# Reshaping a minibinder against a Weissella N-acetyltransferase

A glutamate stands out on one helix of this Weissella N-acetyltransferase, a charged side chain near leucine, alanine and valine. The binder facing it is a 74-residue minibinder. All structures and outcomes here come from computation, not measurement.

Target sequence: MVIREADTLADYAGILAIDEVVWNDTNAPVAMQKWSDASSFKAAMTAEGRRHGVAVDENNAVLGYVEFSSRFPSHRYKWDIGLGVAPAAQGQGVGGQLLAWLQELARQEKMHKITLRVLGTNPKAMHLYKRAGFKQVGELKDEFYLDGHFVDDYLMDWFVD

Starting binder: MKLKIILINNARKLKEGESSYGDLFVFDEDNQDTYEVVKVLVKLKKIDGKEYFVFEFDGKKYRRLKTSPVIEEI

Here is the predicted structure of the unmutated complex.
Amino acid sequence: MVIREADTLADYAGILAIDEVVWNDTNAPVAMQKWSDASSFKAAMTAEGRRHGVAVDENNAVLGYVEFSSRFPSHRYKWDIGLGVAPAAQGQGVGGQLLAWLQELARQEKMHKITLRVLGTNPKAMHLYKRAGFKQVGELKDEFYLDGHFVDDYLMDWFVD
Amino acid sequence: MKLKIILINNARKLKEGESSYGDLFVFDEDNQDTYEVVKVLVKLKKIDGKEYFVFEFDGKKYRRLKTSPVIEEI
Repeated sequence: MVIREADTLADYAGILAIDEVVWNDTNAPVAMQKWSDASSFKAAMTAEGRRHGVAVDENNAVLGYVEFSSRFPSHRYKWDIGLGVAPAAQGQGVGGQLLAWLQELARQEKMHKITLRVLGTNPKAMHLYKRAGFKQVGELKDEFYLDGHFVDDYLMDWFVD
Repeated sequence: MKLKIILINNARKLKEGESSYGDLFVFDEDNQDTYEVVKVLVKLKKIDGKEYFVFEFDGKKYRRLKTSPVIEEI
């Protein structure tokens, strides 16, 4: 398994395929934009400054990704991230390797910190982030109404050494 | 010529035995910045307790787990 920055249109089609198998009405608090082709997706990501690391198998199939970006000019030393790993590939260290890769990239690019949000209904992700050295810095109680239930949202930070 | 194929069919609510058309992104393994989109008929089948999308392309049969983007020739 190799972790690298997304480059080709096949990489971006692979990210779209991950989104199809990962996100649903119970775990996606904001409507996901649907993309009809890889070229438009890559173009939009480039225009918005949204970068991706991809985990690929020996056949170059995307098993998971990490998206990272600075949302505003005042966030130029902070990345906000999202992580998607195919359910069938979970438990194989894919998420941890993506995070380790991103943390090393953050050191190389002289970033200050990485920030993420995680739903209270996702204890596996909470554990993964804690094991990677992220610390909870906020709790937003009853932030979302999903699948008939109020769901807490948690803010977590990791500071570059 | 070796091809790389990626299925995006948005058929999460498909029931076993039902079919719908999906989009198959077809790349040359040697040029992954050029692709075509081909409509393929996708059927949901339960095999050994697991749900697969099954489809045909270019005279070959393929399957993909509902929970994975990885495609296998069968």

Every substitution is in the binder, and each design is compared with the current lead, initially the starting binder.

## 1. Positions 11 and 27

The first design has lysine in place of Ala11, which has no steady contact, and histidine in place of Phe27, which rests against target Leu9, Ala10 and Ala13. It looks like a far worse binder in the prediction, with no reliable placement. A polar ring probably suits this nonpolar patch poorly, though the lysine may contribute.

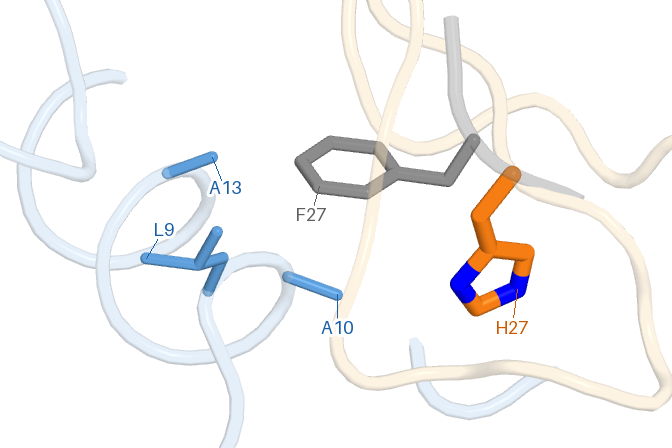
Histidine replaces Phe27 near target Leu9, Ala10 and Ala13, with the old side chain gray, the new orange and the target blue. The close-ups each come from a single predicted structure, whose polar contacts are dashed; the text counts only contacts that most of the models share.

## 2. Positions 4, 32 and 68

Arginine replaces Lys4, which meets target Ala10 and Asn60. Serine replaces Gln32, which lies against target Thr8 and Ala10 and pairs backbones with Leu9 and Ala10. Glutamine replaces the peripheral Ser68. As a result, much predicted affinity is lost, and the arrangement becomes uncertain. Serine could keep the backbone hydrogen bonds but may cover too little surface.

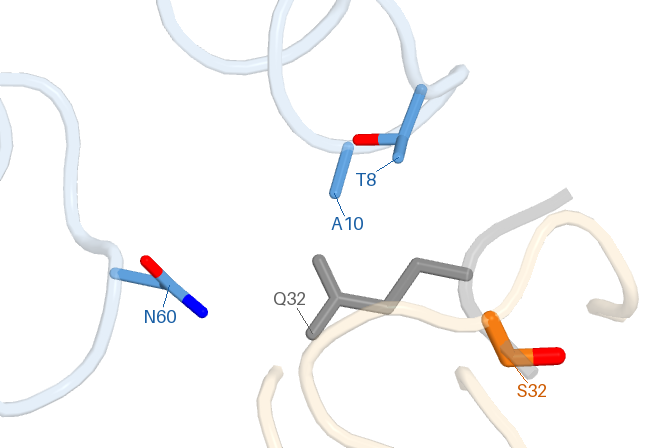
Serine replaces Gln32 near target Thr8, Ala10 and Asn60.

## 3. Positions 9, 27, 64 and 69

Tyrosine replaces Asn9 and valine replaces Arg64, both partners of target Glu20. Methionine stands in place of Phe27, and valine in place of Pro69, which touches target Ala17 and Ile18. The combination strongly disfavors modelled binding and yields no dependable complex. Valine cannot reproduce the salt bridge of Arg64, one of several possible causes.

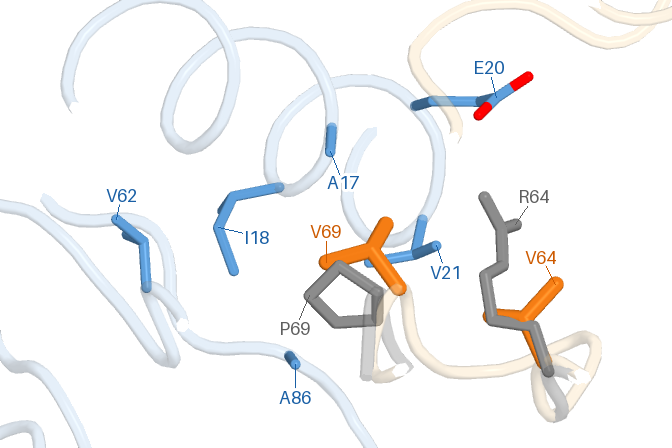
Valines replace Pro69 and Arg64, overlaid on the lead's pose near target Ala17, Ile18 and Glu20.

## 4. Positions 6, 10, 64 and 70

Here valine takes the place of Ile6, which touches target Ala13, and alanine that of the salt-bridging Arg64. Serine replaces Asn10 and histidine replaces Val70, both marginal contacts. The prediction is a much poorer binder with no settled position. Again, the missing positive charge opposite target Glu20 is a suspect.

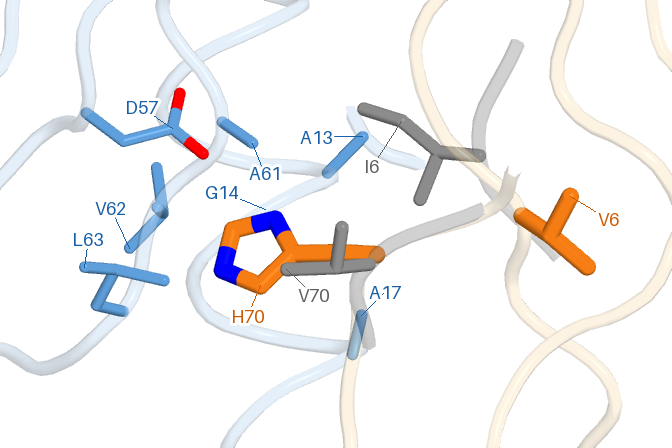
Valine replaces Ile6 and histidine Val70, overlaid on the lead's pose near target Ala13 and Leu63.

## 5. Positions 3, 6 and 33

This design has isoleucine in place of Leu3, which lacks steady contact, and leucine in place of Ile6, beside target Ala13. Asparagine replaces Asp33, which touches target Thr8 and hydrogen-bonds to the Leu9 backbone. Predicted affinity is gained, and this becomes the current lead.

Ile3 reaches target Asn60, Asn33 keeps the old contacts, and Leu6 only grazes the surface. The first strand appears to reseat: binder Ile5 now meets target Ala13, and binder Leu7 covers Leu16 and Ala17, while binder Lys4 loses its contacts and Ile8 leaves target Leu16. This nonpolar fit may explain the gain, as may removing a negative charge near target Asp7.

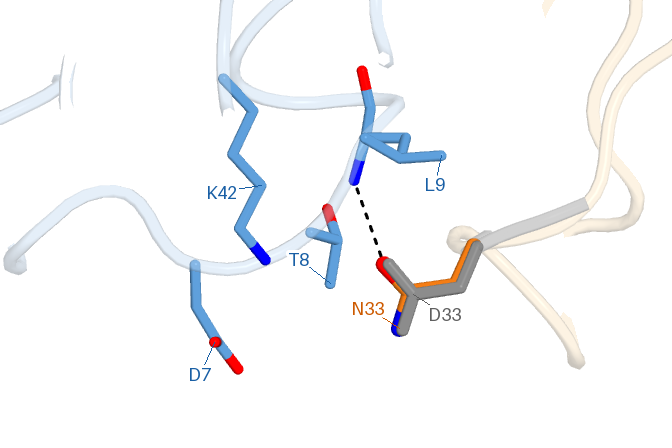
Asparagine replaces Asp33 near target Asp7, Thr8 and Leu9.

## 6. Positions 6, 69 and 70

Phenylalanines replace Leu6 and Val70, both in glancing contact, and glycine replaces Pro69, beside target Ala17 and Ile18. These substitutions heavily disfavor predicted binding, leaving no trustworthy placement. Glycine gives up proline's rigidity and nonpolar surface, and the new rings may be hard to accommodate.

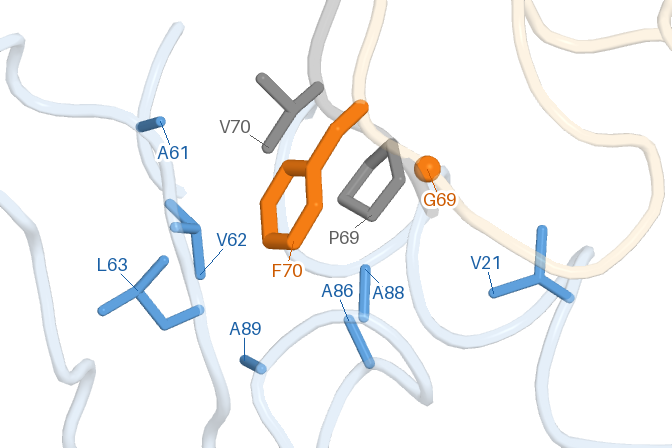
Phenylalanine replaces Val70 and glycine Pro69 near target Val21, Val62 and Leu63.

## 7. Positions 8, 9, 34 and 72

Alanine replaces Ile8, whose backbone hydrogen-bonds to target Glu20, and tyrosine replaces Asn9, which now only brushes that glutamate. Serines replace Thr34 and Glu72, neither in steady contact. The variant looks like a better binder in the model and becomes the lead.

Ala8 keeps the backbone bond. Tyr9 adds its own and lies against target Glu20 and Lys34, although binder Ala11 and Arg12 each lose a contact. An aromatic ring plausibly suits the carbon stems of those charged side chains. The same tyrosine appears in design 3, so it cannot guarantee a gain.

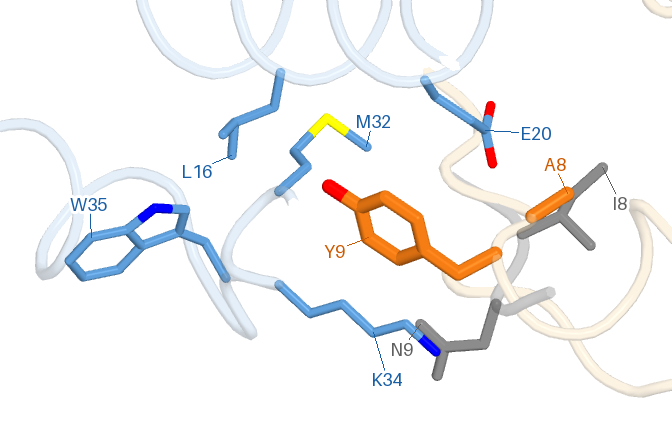
Tyrosine replaces Asn9 and alanine Ile8 near target Leu16, Glu20 and Lys34.

## 8. Positions 33, 35, 64 and 69

Phenylalanine takes the place of Tyr35, which touches target Leu9 and Ala38 and hydrogen-bonds to the backbone at Ala38 and Ser39. Proline replaces Asn33, tyrosine Arg64 and leucine Pro69, all interface residues. Computed affinity drops steeply, and no convincing complex forms. Stripping away a hydroxyl, an amide and a charge together probably costs polar bonds across the site.

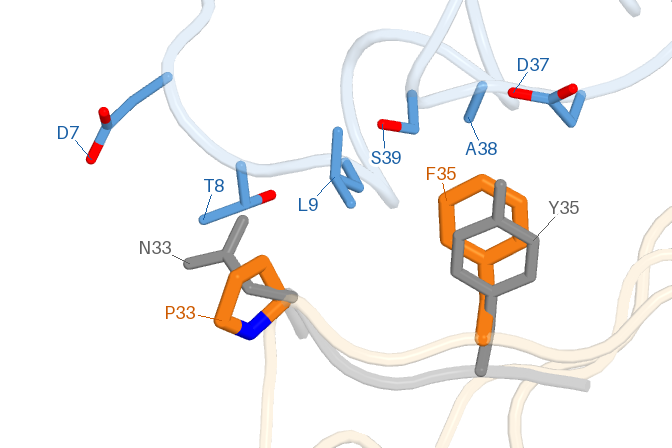
Phenylalanine replaces Tyr35 and proline Asn33, overlaid on the lead's pose near target Thr8, Leu9, Ala38 and Ser39.

## 9. Positions 3, 6, 7 and 33

Tryptophan stands in place of Leu7, which covers target Leu16 and Ala17, and methionine in place of Ile3, beside target Asn60. Isoleucines replace the peripheral Leu6 and the hydrogen-bonding Asn33. The set strongly disfavors predicted binding, and placement is unresolved. Tryptophan may crowd the helix, while isoleucine lacks asparagine's bonding amide.

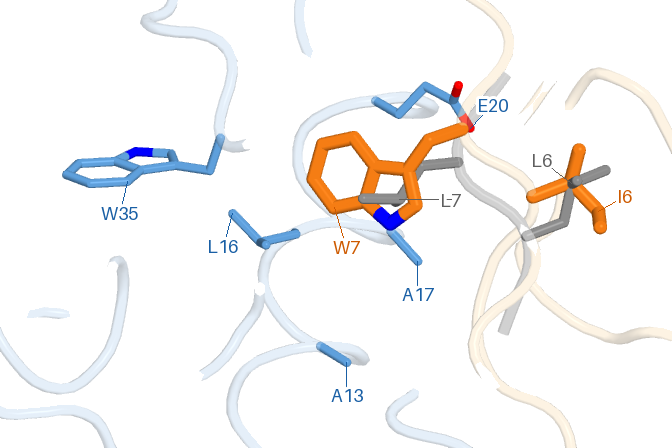
Tryptophan replaces Leu7 and isoleucine Leu6, overlaid on the lead's pose near target Leu16 and Ala17.

## 10. Positions 7, 8 and 35

Glutamine replaces Leu7 over target Leu16 and Ala17, leucine replaces Ala8 beside target Glu20, and phenylalanine replaces Tyr35 beside target Ala38. The model suggests a far weaker binder and cannot place it reliably. Likely costs are a polar group on a nonpolar patch and the missing tyrosine hydroxyl.

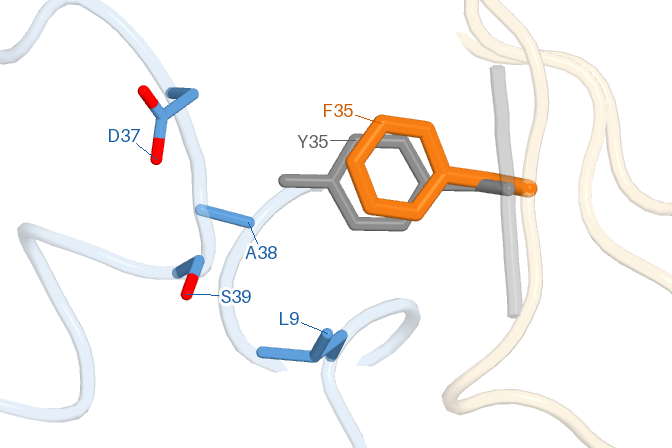
Phenylalanine replaces Tyr35 near target Leu9, Asp37, Ala38 and Ser39.

## 11. Positions 3, 7 and 64

This design has phenylalanine in place of Ile3, beside target Asn60, serine in place of the helix-covering Leu7, and lysine in place of the salt-bridging Arg64. Predicted affinity is lost, though less severely than in design 10.

Phe3 spreads across target Ala10, Asn59, Asn60 and Ala61, and Ser7 hydrogen-bonds to target Glu20. However, Lys64 forms no salt bridge and merely skims target Val21, while binder Phe25 and Pro69 each lose a contact. The new interactions apparently cannot repay these losses, and keeping a positive charge does not necessarily keep a salt bridge.

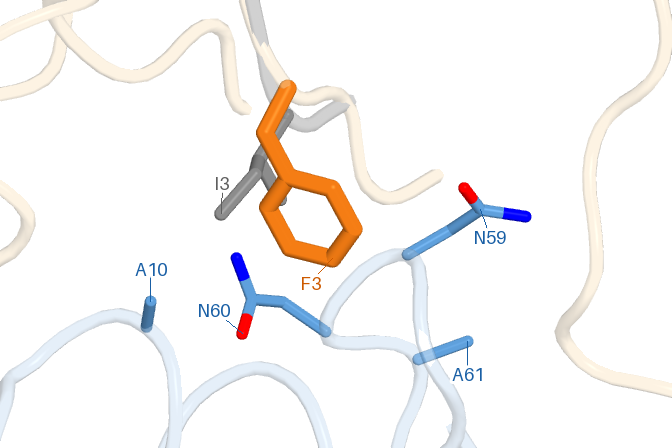
Phenylalanine replaces Ile3 near target Ala10, Asn59, Asn60 and Ala61.

## 12. Positions 37 and 68

Lysine replaces Val37, which has no steady contact, and methionine replaces Ser68, which grazes target Val21 and Ala88. The pair favors modelled binding and is carried forward.

Lys37 hydrogen-bonds to the backbone of target Ser36, Met68 settles against target Ala88 and Ala89, and binder Ile5 gains target Ala10. Both longer side chains seem to extend the interface, each with chemistry matching the surface it reaches, but their contributions cannot be separated.

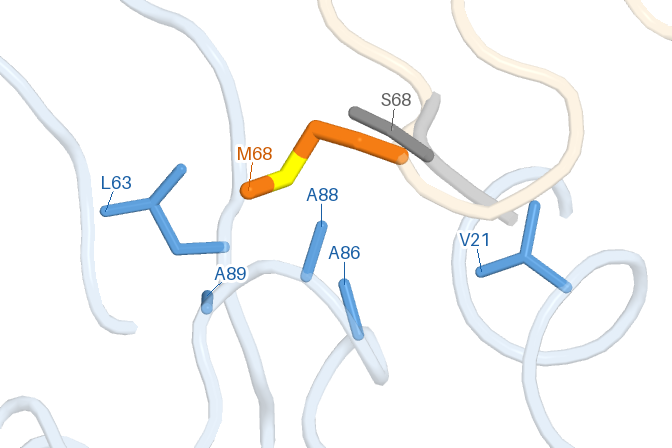
Methionine replaces Ser68 near target Val21, Ala88 and Ala89.

## 13. Positions 7, 9 and 33

Valine replaces Leu7 on the target helix, leucine replaces Tyr9 against target Glu20, Met32 and Lys34, and isoleucine replaces Asn33 beside target Thr8. The variant is predicted to be a much worse binder.

Val7 retains its contacts, but the leucine at position 9 keeps only side-chain contact with target Glu20, and Ile33 loses the hydrogen bond. Binder Gln32 and Pro69 each lose an interaction, while Thr67 gains a backbone bond to target Ala88. The changes at positions 9 and 33 seem the likelier causes.

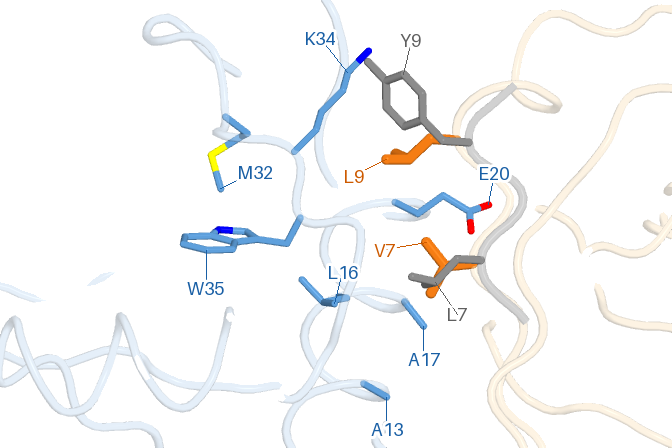
Valine replaces Leu7 and leucine Tyr9 near target Leu16, Ala17, Glu20 and Lys34.

## 14. Positions 6, 35, 68 and 69

Isoleucine replaces the peripheral Leu6, and alanine replaces Tyr35, which now also bonds to target Asp37. Lysine stands in place of Met68, beside target Ala88 and Ala89, and methionine in place of Pro69, against target Ala17, Ile18 and Val21. Much computed affinity is lost, along with any dependable placement. Removing tyrosine's ring and putting charge against alanines could both hurt.

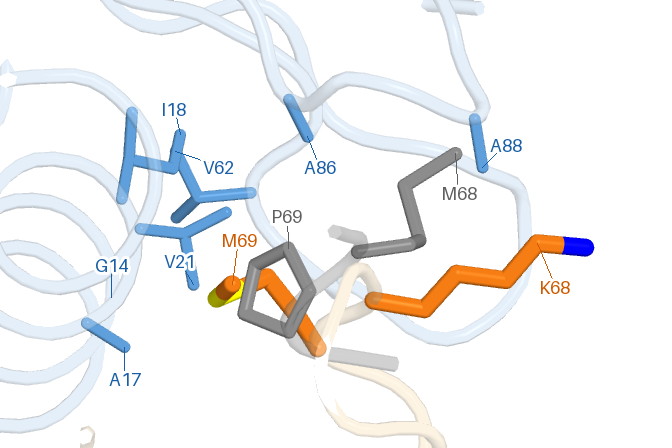
Methionine replaces Pro69 and lysine Met68 near target Ala17, Ile18, Val21 and Ala88.

## 15. Positions 8, 9 and 33

Glutamate replaces Ala8 and histidine replaces Tyr9, both backbone-bonded to target Glu20, while arginine replaces Asn33 beside target Thr8. Together they strongly disfavor predicted binding, and no clear arrangement emerges. Repulsion between the new glutamate and the target's is one plausible reason.

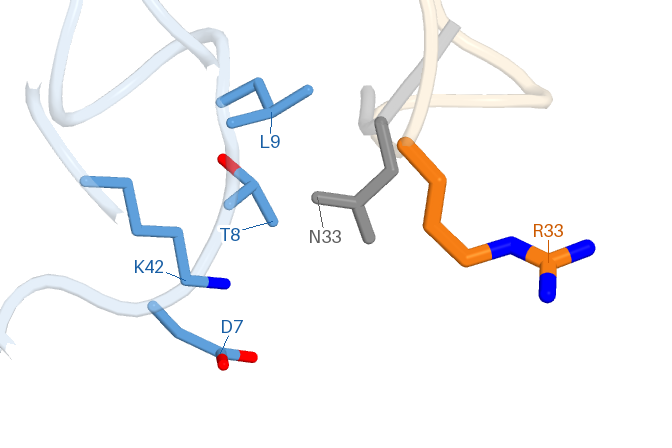
Arginine replaces Asn33, overlaid on the lead's pose near target Asp7, Thr8 and Leu9.

## 16. Positions 3, 9 and 32

Aspartate replaces Ile3 beside target Asn60, tryptophan replaces Tyr9 beside target Glu20 and Lys34, and alanine replaces Gln32 against target Thr8 and Ala10. In the model this looks like a far poorer binder, of uncertain position. As in design 2, shortening Gln32 may sacrifice useful surface, though either other substitution could be responsible.

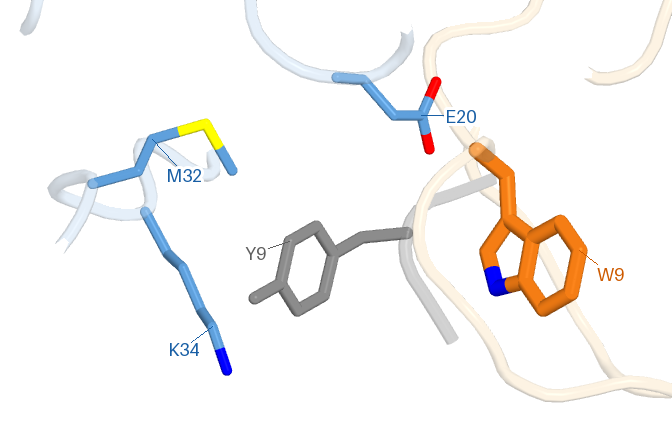
Tryptophan replaces Tyr9, overlaid on the lead's pose near target Glu20, Met32 and Lys34.

## 17. Positions 4, 22 and 57

This design has phenylalanine in place of Lys4, alanine in place of Gly22 and tyrosine in place of Phe57, all strand residues without steady target contact. Predicted affinity is gained, and it becomes the lead. The new residues make no steady contact either, so contacts do not explain the result.

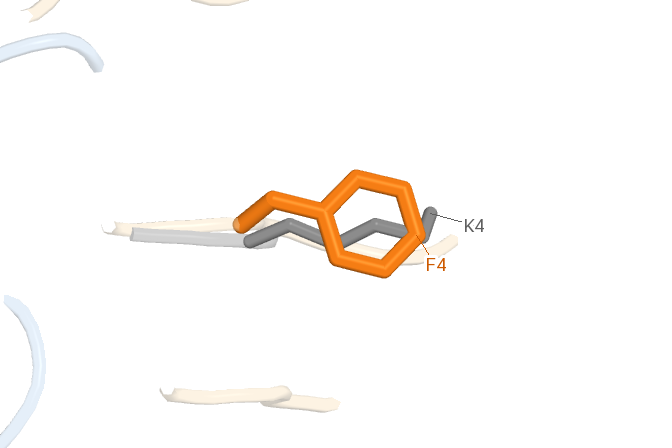
Phenylalanine replaces Lys4, with no target residue close enough to be drawn.

## What this target wants

The best design carries the substitutions of designs 5, 7, 12 and 17. It is predicted to bind far better than the starting binder, through a confidently modelled interface.

Final binder: MKIFILLAYNARKLKEGESSYADLFVFDEDNQNSYEKVKVLVKLKKIDGKEYFVFEYDGKKYRRLKTMPVISEI

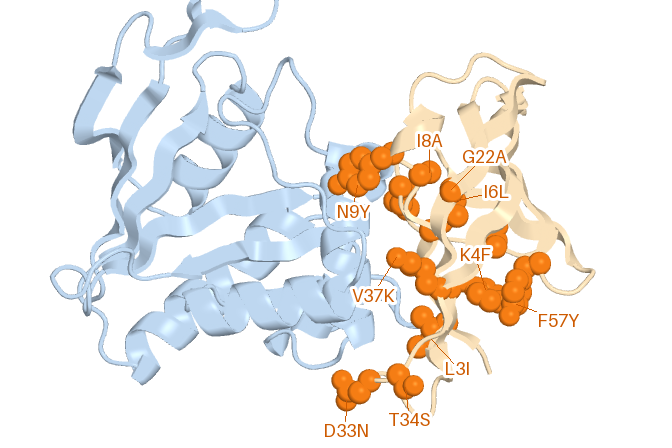
The final complex has the target in pale blue, the binder in pale orange and the changed side chains as orange spheres.

Because substitutions arrive in groups, preferences at single positions remain inferences. The predictions favor nonpolar cover from binder Ile5, Leu7, Phe25, Phe27 and Pro69 over target Leu9, Ala10, Ala13, Leu16, Ala17 and Ile18. Binder Met68 extends that cover to target Ala88 and Ala89.

Around target Glu20, they favor binder Arg64 and Arg12 for salt bridges, Ala8 for a backbone hydrogen bond and Tyr9 for an aromatic face. Binder Gln32 and Asn33 suit the backbone near target Leu9, while binder Tyr35 and Lys37 supply hydrogen bonds along target Ser36 to Ser39.

The predictions argue against putting polar groups on the nonpolar patches, adding negative charge beside target Glu20, or shortening binder Gln32. Every design that replaces binder Phe27, Tyr35, Arg64 or Pro69 is predicted to bind worse, even with similar substitutes such as lysine for arginine or phenylalanine for tyrosine.